The target is a barstar (barnase inhibitor) domain-containing protein from Aeromicrobium.

Target sequence: MTATFASVLAGLVSPGVYTWRGSRDRDLATEATAAGWRALTLDTRGAVSFEDFYDEVAASWALPDWFGRNLDALFDVLAELTEQRTLIVWDGLRELADVDPVQTSAVVEVLRDATGQASTLVVVVRDELDVSEFDGLL

Starting minibinder: SSKKEKFLETDLFLNAPPDIAKDFLDYIDKMTGLEILEELLKKQGSMKKEDFEMKLKLYEEYENQ

All structures and effects on binding described here were predicted by a model, not measured in a lab.

## Trial 1: E38Q

E38, on the binder's fourth helix, rested against the target's A34. With E38Q, predicted binding went up sharply over the starting design, and this variant became the incumbent. Glutamine kept the contact and added a hydrogen bond to the A34 backbone, probably because its amide can donate one where a charged glutamate cannot.

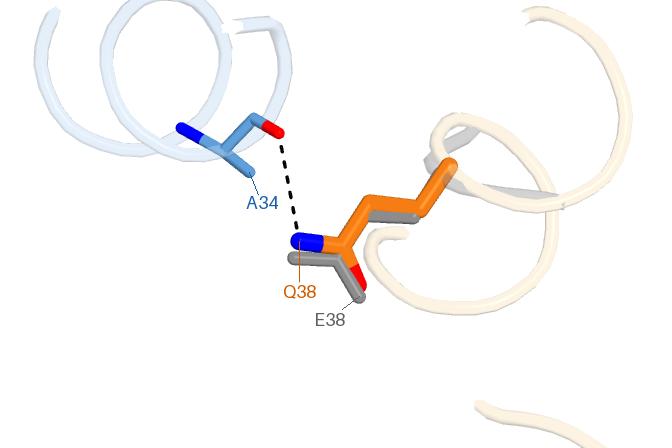
E38Q beside target A34, with the old side chain in gray, the new one in orange and the target in blue. In every panel, a dashed line is a polar contact in that particular model; the discussion ignores those that don't recur across predictions.

## Trial 2: L34Q

One turn earlier on that helix, L34 lay against target T30 and E31. What L34Q did was greatly reduce predicted binding. The model could no longer place the binder reliably, suggesting that a polar amide was a poor substitute for leucine's hydrophobic packing.

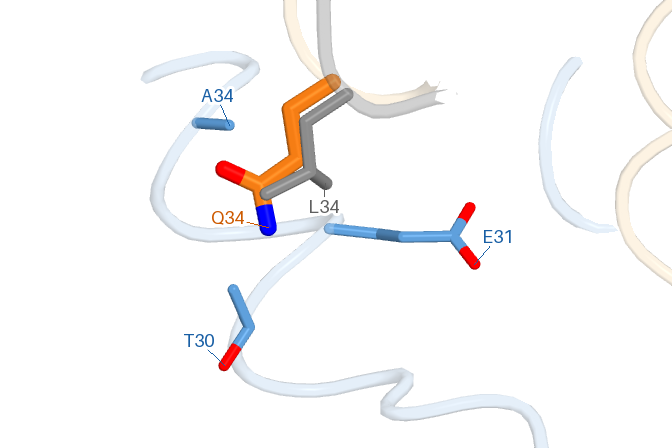
L34Q with target T30, E31 and A34.

## Trial 3: Q44F

The binder's Q44, also on helix 4, hydrogen-bonded to the backbone of target A10. Q44F was predicted to weaken binding severely, and no dependable pose emerged. A phenyl ring cannot make that hydrogen bond, which may explain the loss.

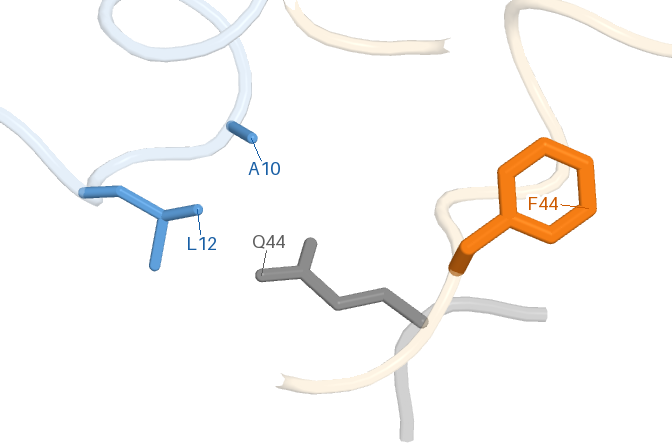
Q44F laid onto the earlier design's pose, near target A10 and L12.

## Trial 4: L56N

On the binder's fifth helix, L56 touched target A6 and S7. For the L56N variant, computed affinity fell far below the incumbent's. The binder's position became uncertain, and asparagine was probably too short and polar to cover this patch.

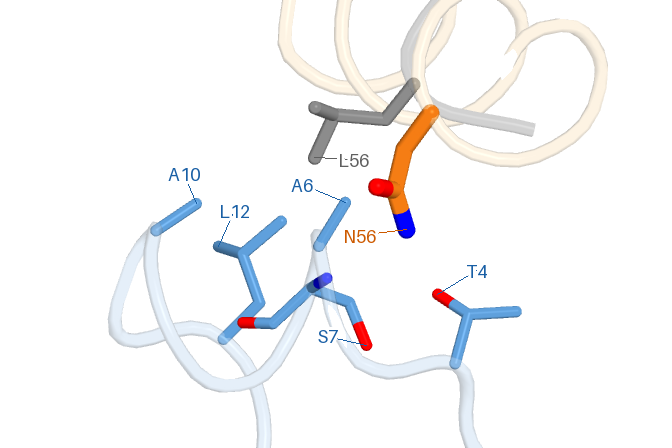
L56N overlaid on the earlier pose, with target T4, A6, S7, A10 and L12.

## Trial 5: L34Y

L34Y put a tyrosine where leucine met target T30 and E31. As modeled, it appeared to impair binding. The ring kept both contacts and reached target A34, but binder E60 lost touch with target F5 and L138, and binder E63 with target R26. Accommodating the larger side chain may have loosened helix 5.

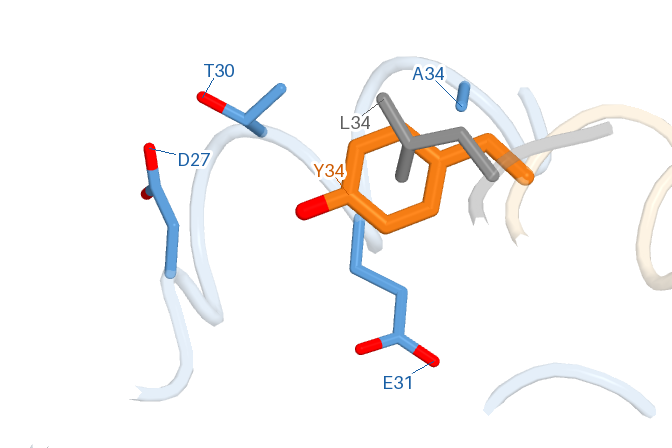
L34Y with target D27, T30, E31 and A34.

## Trial 6: E60M

Binder E60, on helix 5, nestled against target T4, F5 and L138, hydrogen-bonded to the A6 backbone and formed a salt bridge with R26. With E60M, predicted binding went far down against the incumbent. No convincing complex formed, plausibly because methionine could replace neither polar interaction.

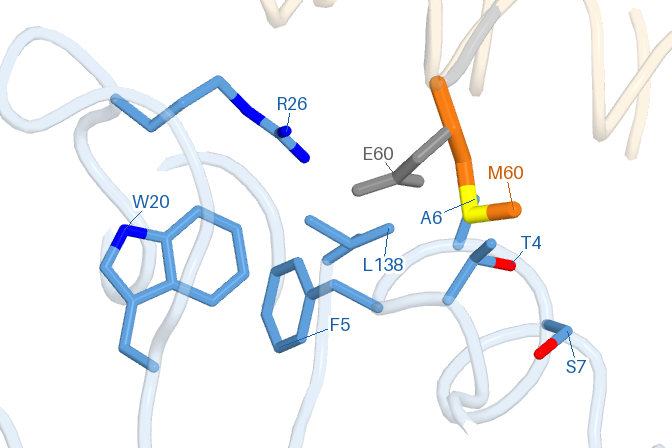
E60M overlaid on the earlier pose, near target residues including T4, A6 and R26.

## Trial 7: L37F

L37, on binder helix 4, leaned on target E31. The effect of L37F was a large reduction in predicted binding. Phenylalanine met target A6, L9 and A35 instead. Binder E60 gained contacts with target F5 and A6 but lost L138, while binder N64 stopped packing against target S23. The ring's bulk may have unsettled the wider fit.

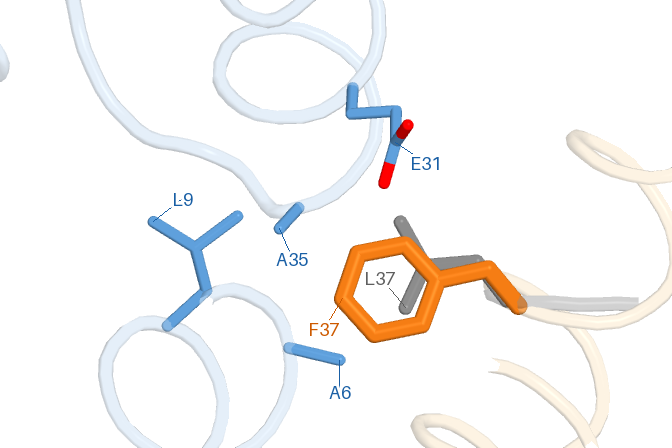
L37F among target A6, L9, E31 and A35.

## Trial 8: L56M

L56M exchanged the leucine over target A6 and S7 for another hydrophobic residue. It was expected to weaken binding substantially. Methionine touched only A6, a small change that hardly explains so large a drop, though leucine's branched shape may matter.

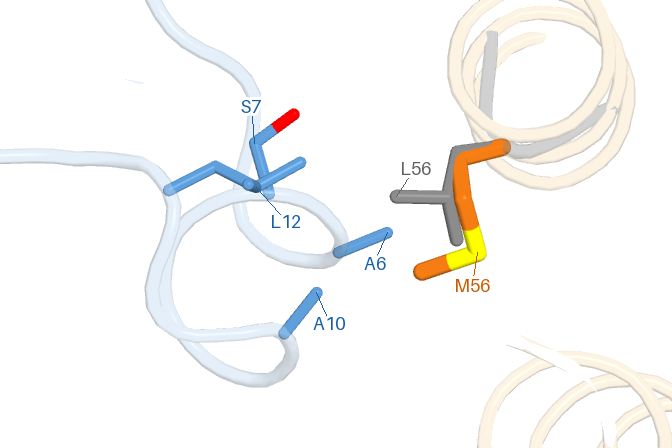
L56M with target A6, S7, A10 and L12.

## Trial 9: L41E

L41, on binder helix 4, sat against target A10 and A35. For the L41E variant, predicted affinity fell steeply, and the model found no reliable arrangement. Burying a charge against two alanines was likely costly.

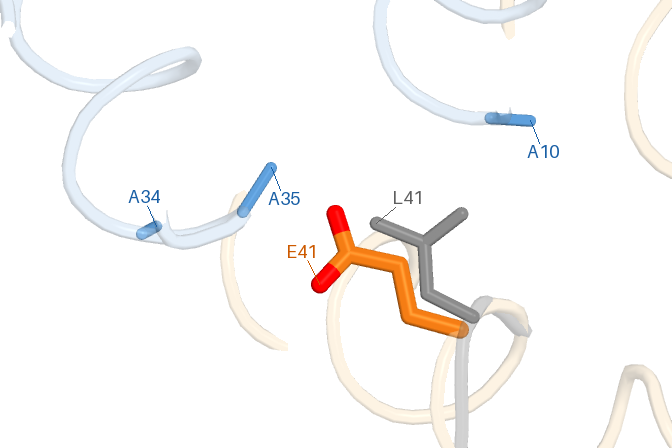
L41E overlaid on the earlier pose, with target A10, A34 and A35.

## Trial 10: E63M

E63, on binder helix 5, touched target R26 but also lay near the negatively charged target E31. When E63M was modeled, it appeared to enhance binding, and it joined E38Q in the incumbent. Methionine stayed against R26, and binder L34 gained a contact with target A34. Relief of charge repulsion is the likely reason.

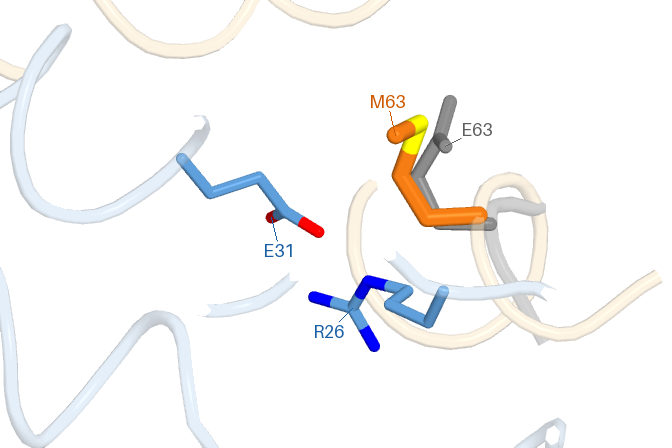
E63M with target R26 and E31.

## Trial 11: Q44F

Q44F was next made on the updated incumbent, where Q44 still bonded to the backbone of target A10. Predicted binding went sharply down. The pose was again uncertain, supporting the idea that this hydrogen bond helps seat the binder.

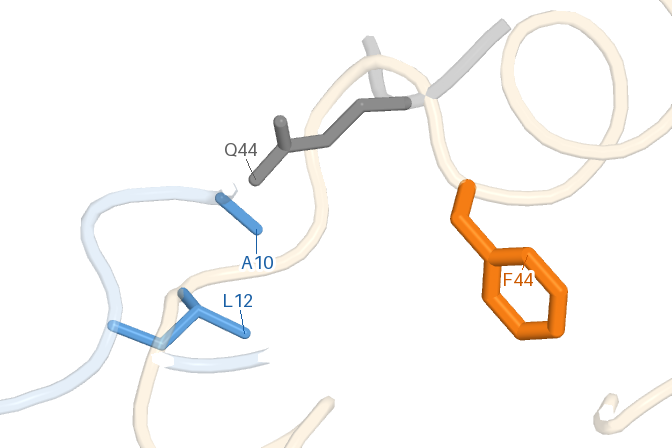
Q44F overlaid on the earlier pose, beside target A10 and L12.

## Trial 12: E60F

Binder E60 now bonded to the backbone of both target F5 and A6, alongside its packing and its salt bridge to R26. What E60F did was cut predicted binding drastically, leaving no trustworthy pose. As with methionine, hydrophobic bulk apparently could not stand in for the carboxylate.

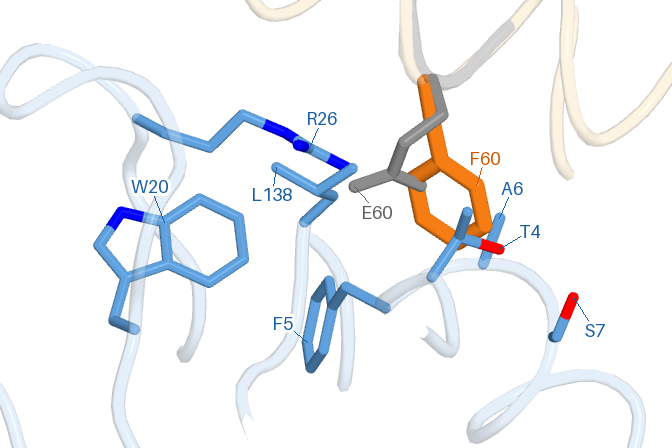
E60F overlaid on the earlier pose, near target residues including F5, A6 and R26.

## Trial 13: Q38M

Binder Q38 touched target A34 and hydrogen-bonded to its backbone. Q38M was expected to weaken binding. Methionine retained only the packing, much like the original glutamate, which points to the hydrogen bond as glutamine's advantage.

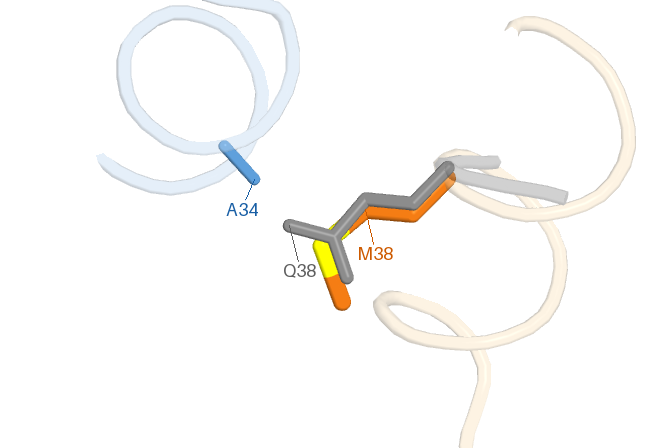
Q38M beside target A34.

## Trial 14: M63D

Binder M63 lay along target R26. For the M63D variant, computed affinity fell far below the incumbent's, and the binder had no well-defined placement. Aspartate presumably restored the repulsion with target E31 while offering less side chain to rest against R26.

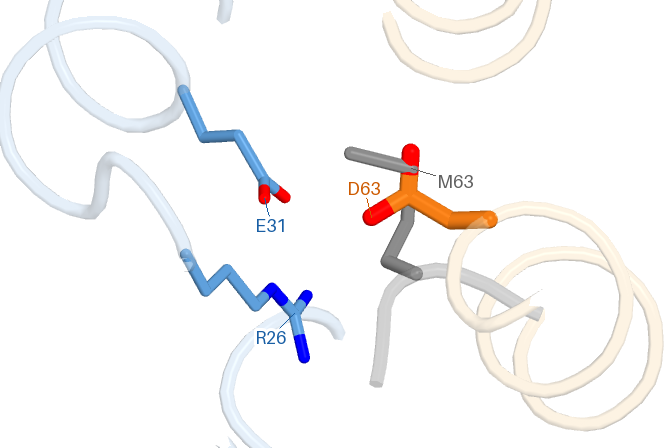
M63D with target R26 and E31.

## Trial 15: L37F

L37F again replaced the leucine touching target E31, now with M63 in the binder. In the model, it appeared to impair binding. The ring once more reached target A6, L9 and A35, with no contacts changed elsewhere. The contacts alone don't explain the loss, though leucine may simply fit the space better.

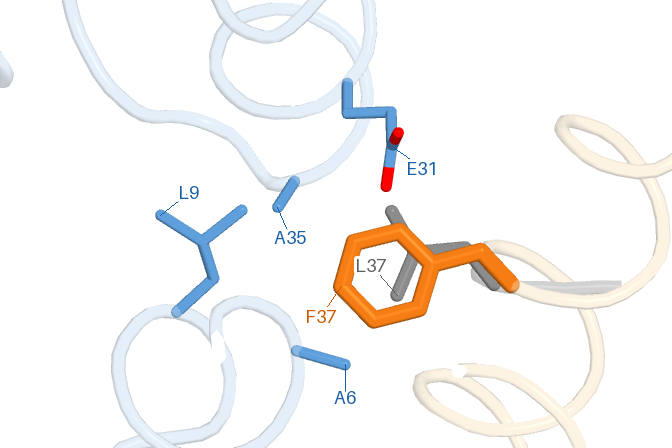
L37F with target A6, L9, E31 and A35.

## Trial 16: L41W

L41W put tryptophan in place of the leucine against target A10 and A35. Predicted binding went far down relative to the incumbent, with no credible pose. The large ring probably did not fit. Taken with L41E, this suggests a site sensitive to both size and polarity.

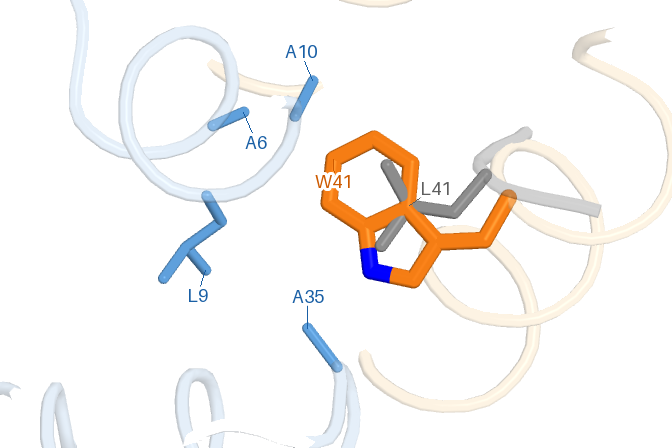
L41W overlaid on the earlier pose, with target A6, L9, A10 and A35.

## Trial 17: E60D

E60D shortened the binder side chain that touched target T4, F5 and L138, bonded to the F5 and A6 backbone and paired with R26. What it did was greatly boost predicted binding, and it was carried into the incumbent.

Aspartate kept the R26 salt bridge and the A6 backbone bond. It gave up F5 and L138, but added a hydrogen bond to T4 and packed against both T4 and A6. The shorter, less flexible side chain may hold the carboxylate more precisely among these partners.

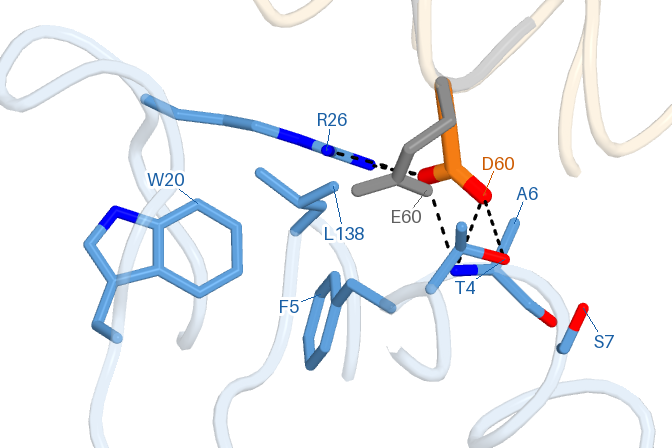
E60D with target T4, F5, A6, S7, W20, R26 and L138.

## Trial 18: Y59G

Y59, on binder helix 5, covered target A6 and hydrogen-bonded to target E31. Y59G was predicted to weaken binding severely. Glycine made no lasting contact, the binder shifted, and its L34 lost target T30. The tyrosine probably braced the complex by spanning two parts of the target.

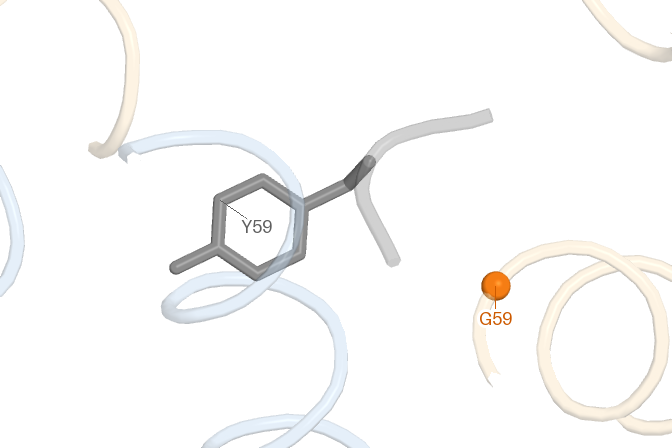
Y59G with the old binder laid onto the new pose and no target residue close enough to draw.

## Trial 19: E53K

E53, on binder helix 5, only grazed target L12. For the E53K variant, predicted affinity stayed about level, and the incumbent was retained. Lysine settled against L12, but charge seemed to matter little at this edge of the interface.

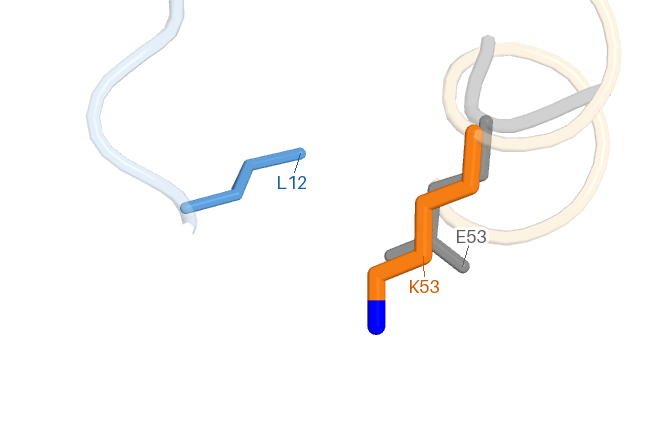
E53K beside target L12.

## The final design

The best design overall combined E38Q, E63M and E60D, and was predicted to bind far better than the start, with a confidently modeled interface.

Final sequence: SSKKEKFLETDLFLNAPPDIAKDFLDYIDKMTGLEILQELLKKQGSMKKEDFEMKLKLYDEYMNQ

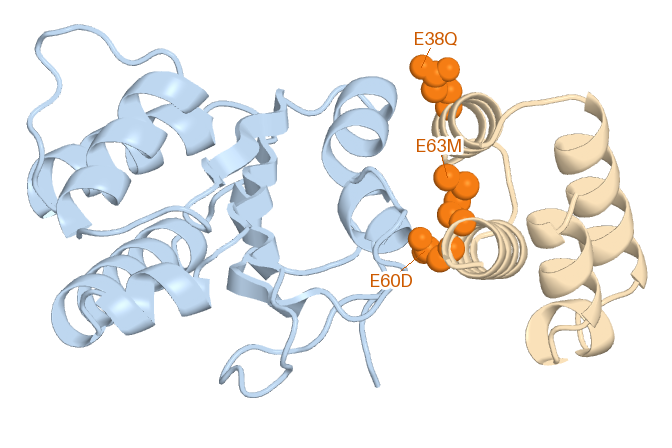
The final complex, with the target in pale blue, the binder in pale orange and the side chains that differ from the start as orange spheres.

## What this target wants

Along binder helix 4, the predictions favor leucines at 34, 37 and 41, covering target L9, A10, T30, E31, A34 and A35. Beside them, glutamines at 38 and 44 supply hydrogen bonds to the target backbone at A34 and A10.

Along helix 5, they favor leucine at 56 over target A6, tyrosine at 59 bridging target A6 and E31, and a carboxylate at 60, preferably aspartate, for target T4, A6 and R26. Position 63 did best with neutral methionine. Binder F52 contacts target A10 and L12, and binder N64 contacts target G22, S23 and R26, but neither was varied. Position 53 tolerated either charge.

The predictions argue against aromatic rings at binder positions 34, 37 and 41, polar replacements at 34, 41 and 56, and even methionine at 56. They also disfavor an acid at 63, near target E31, and giving up the hydrogen-bonding side chains at 38, 44, 59 or 60.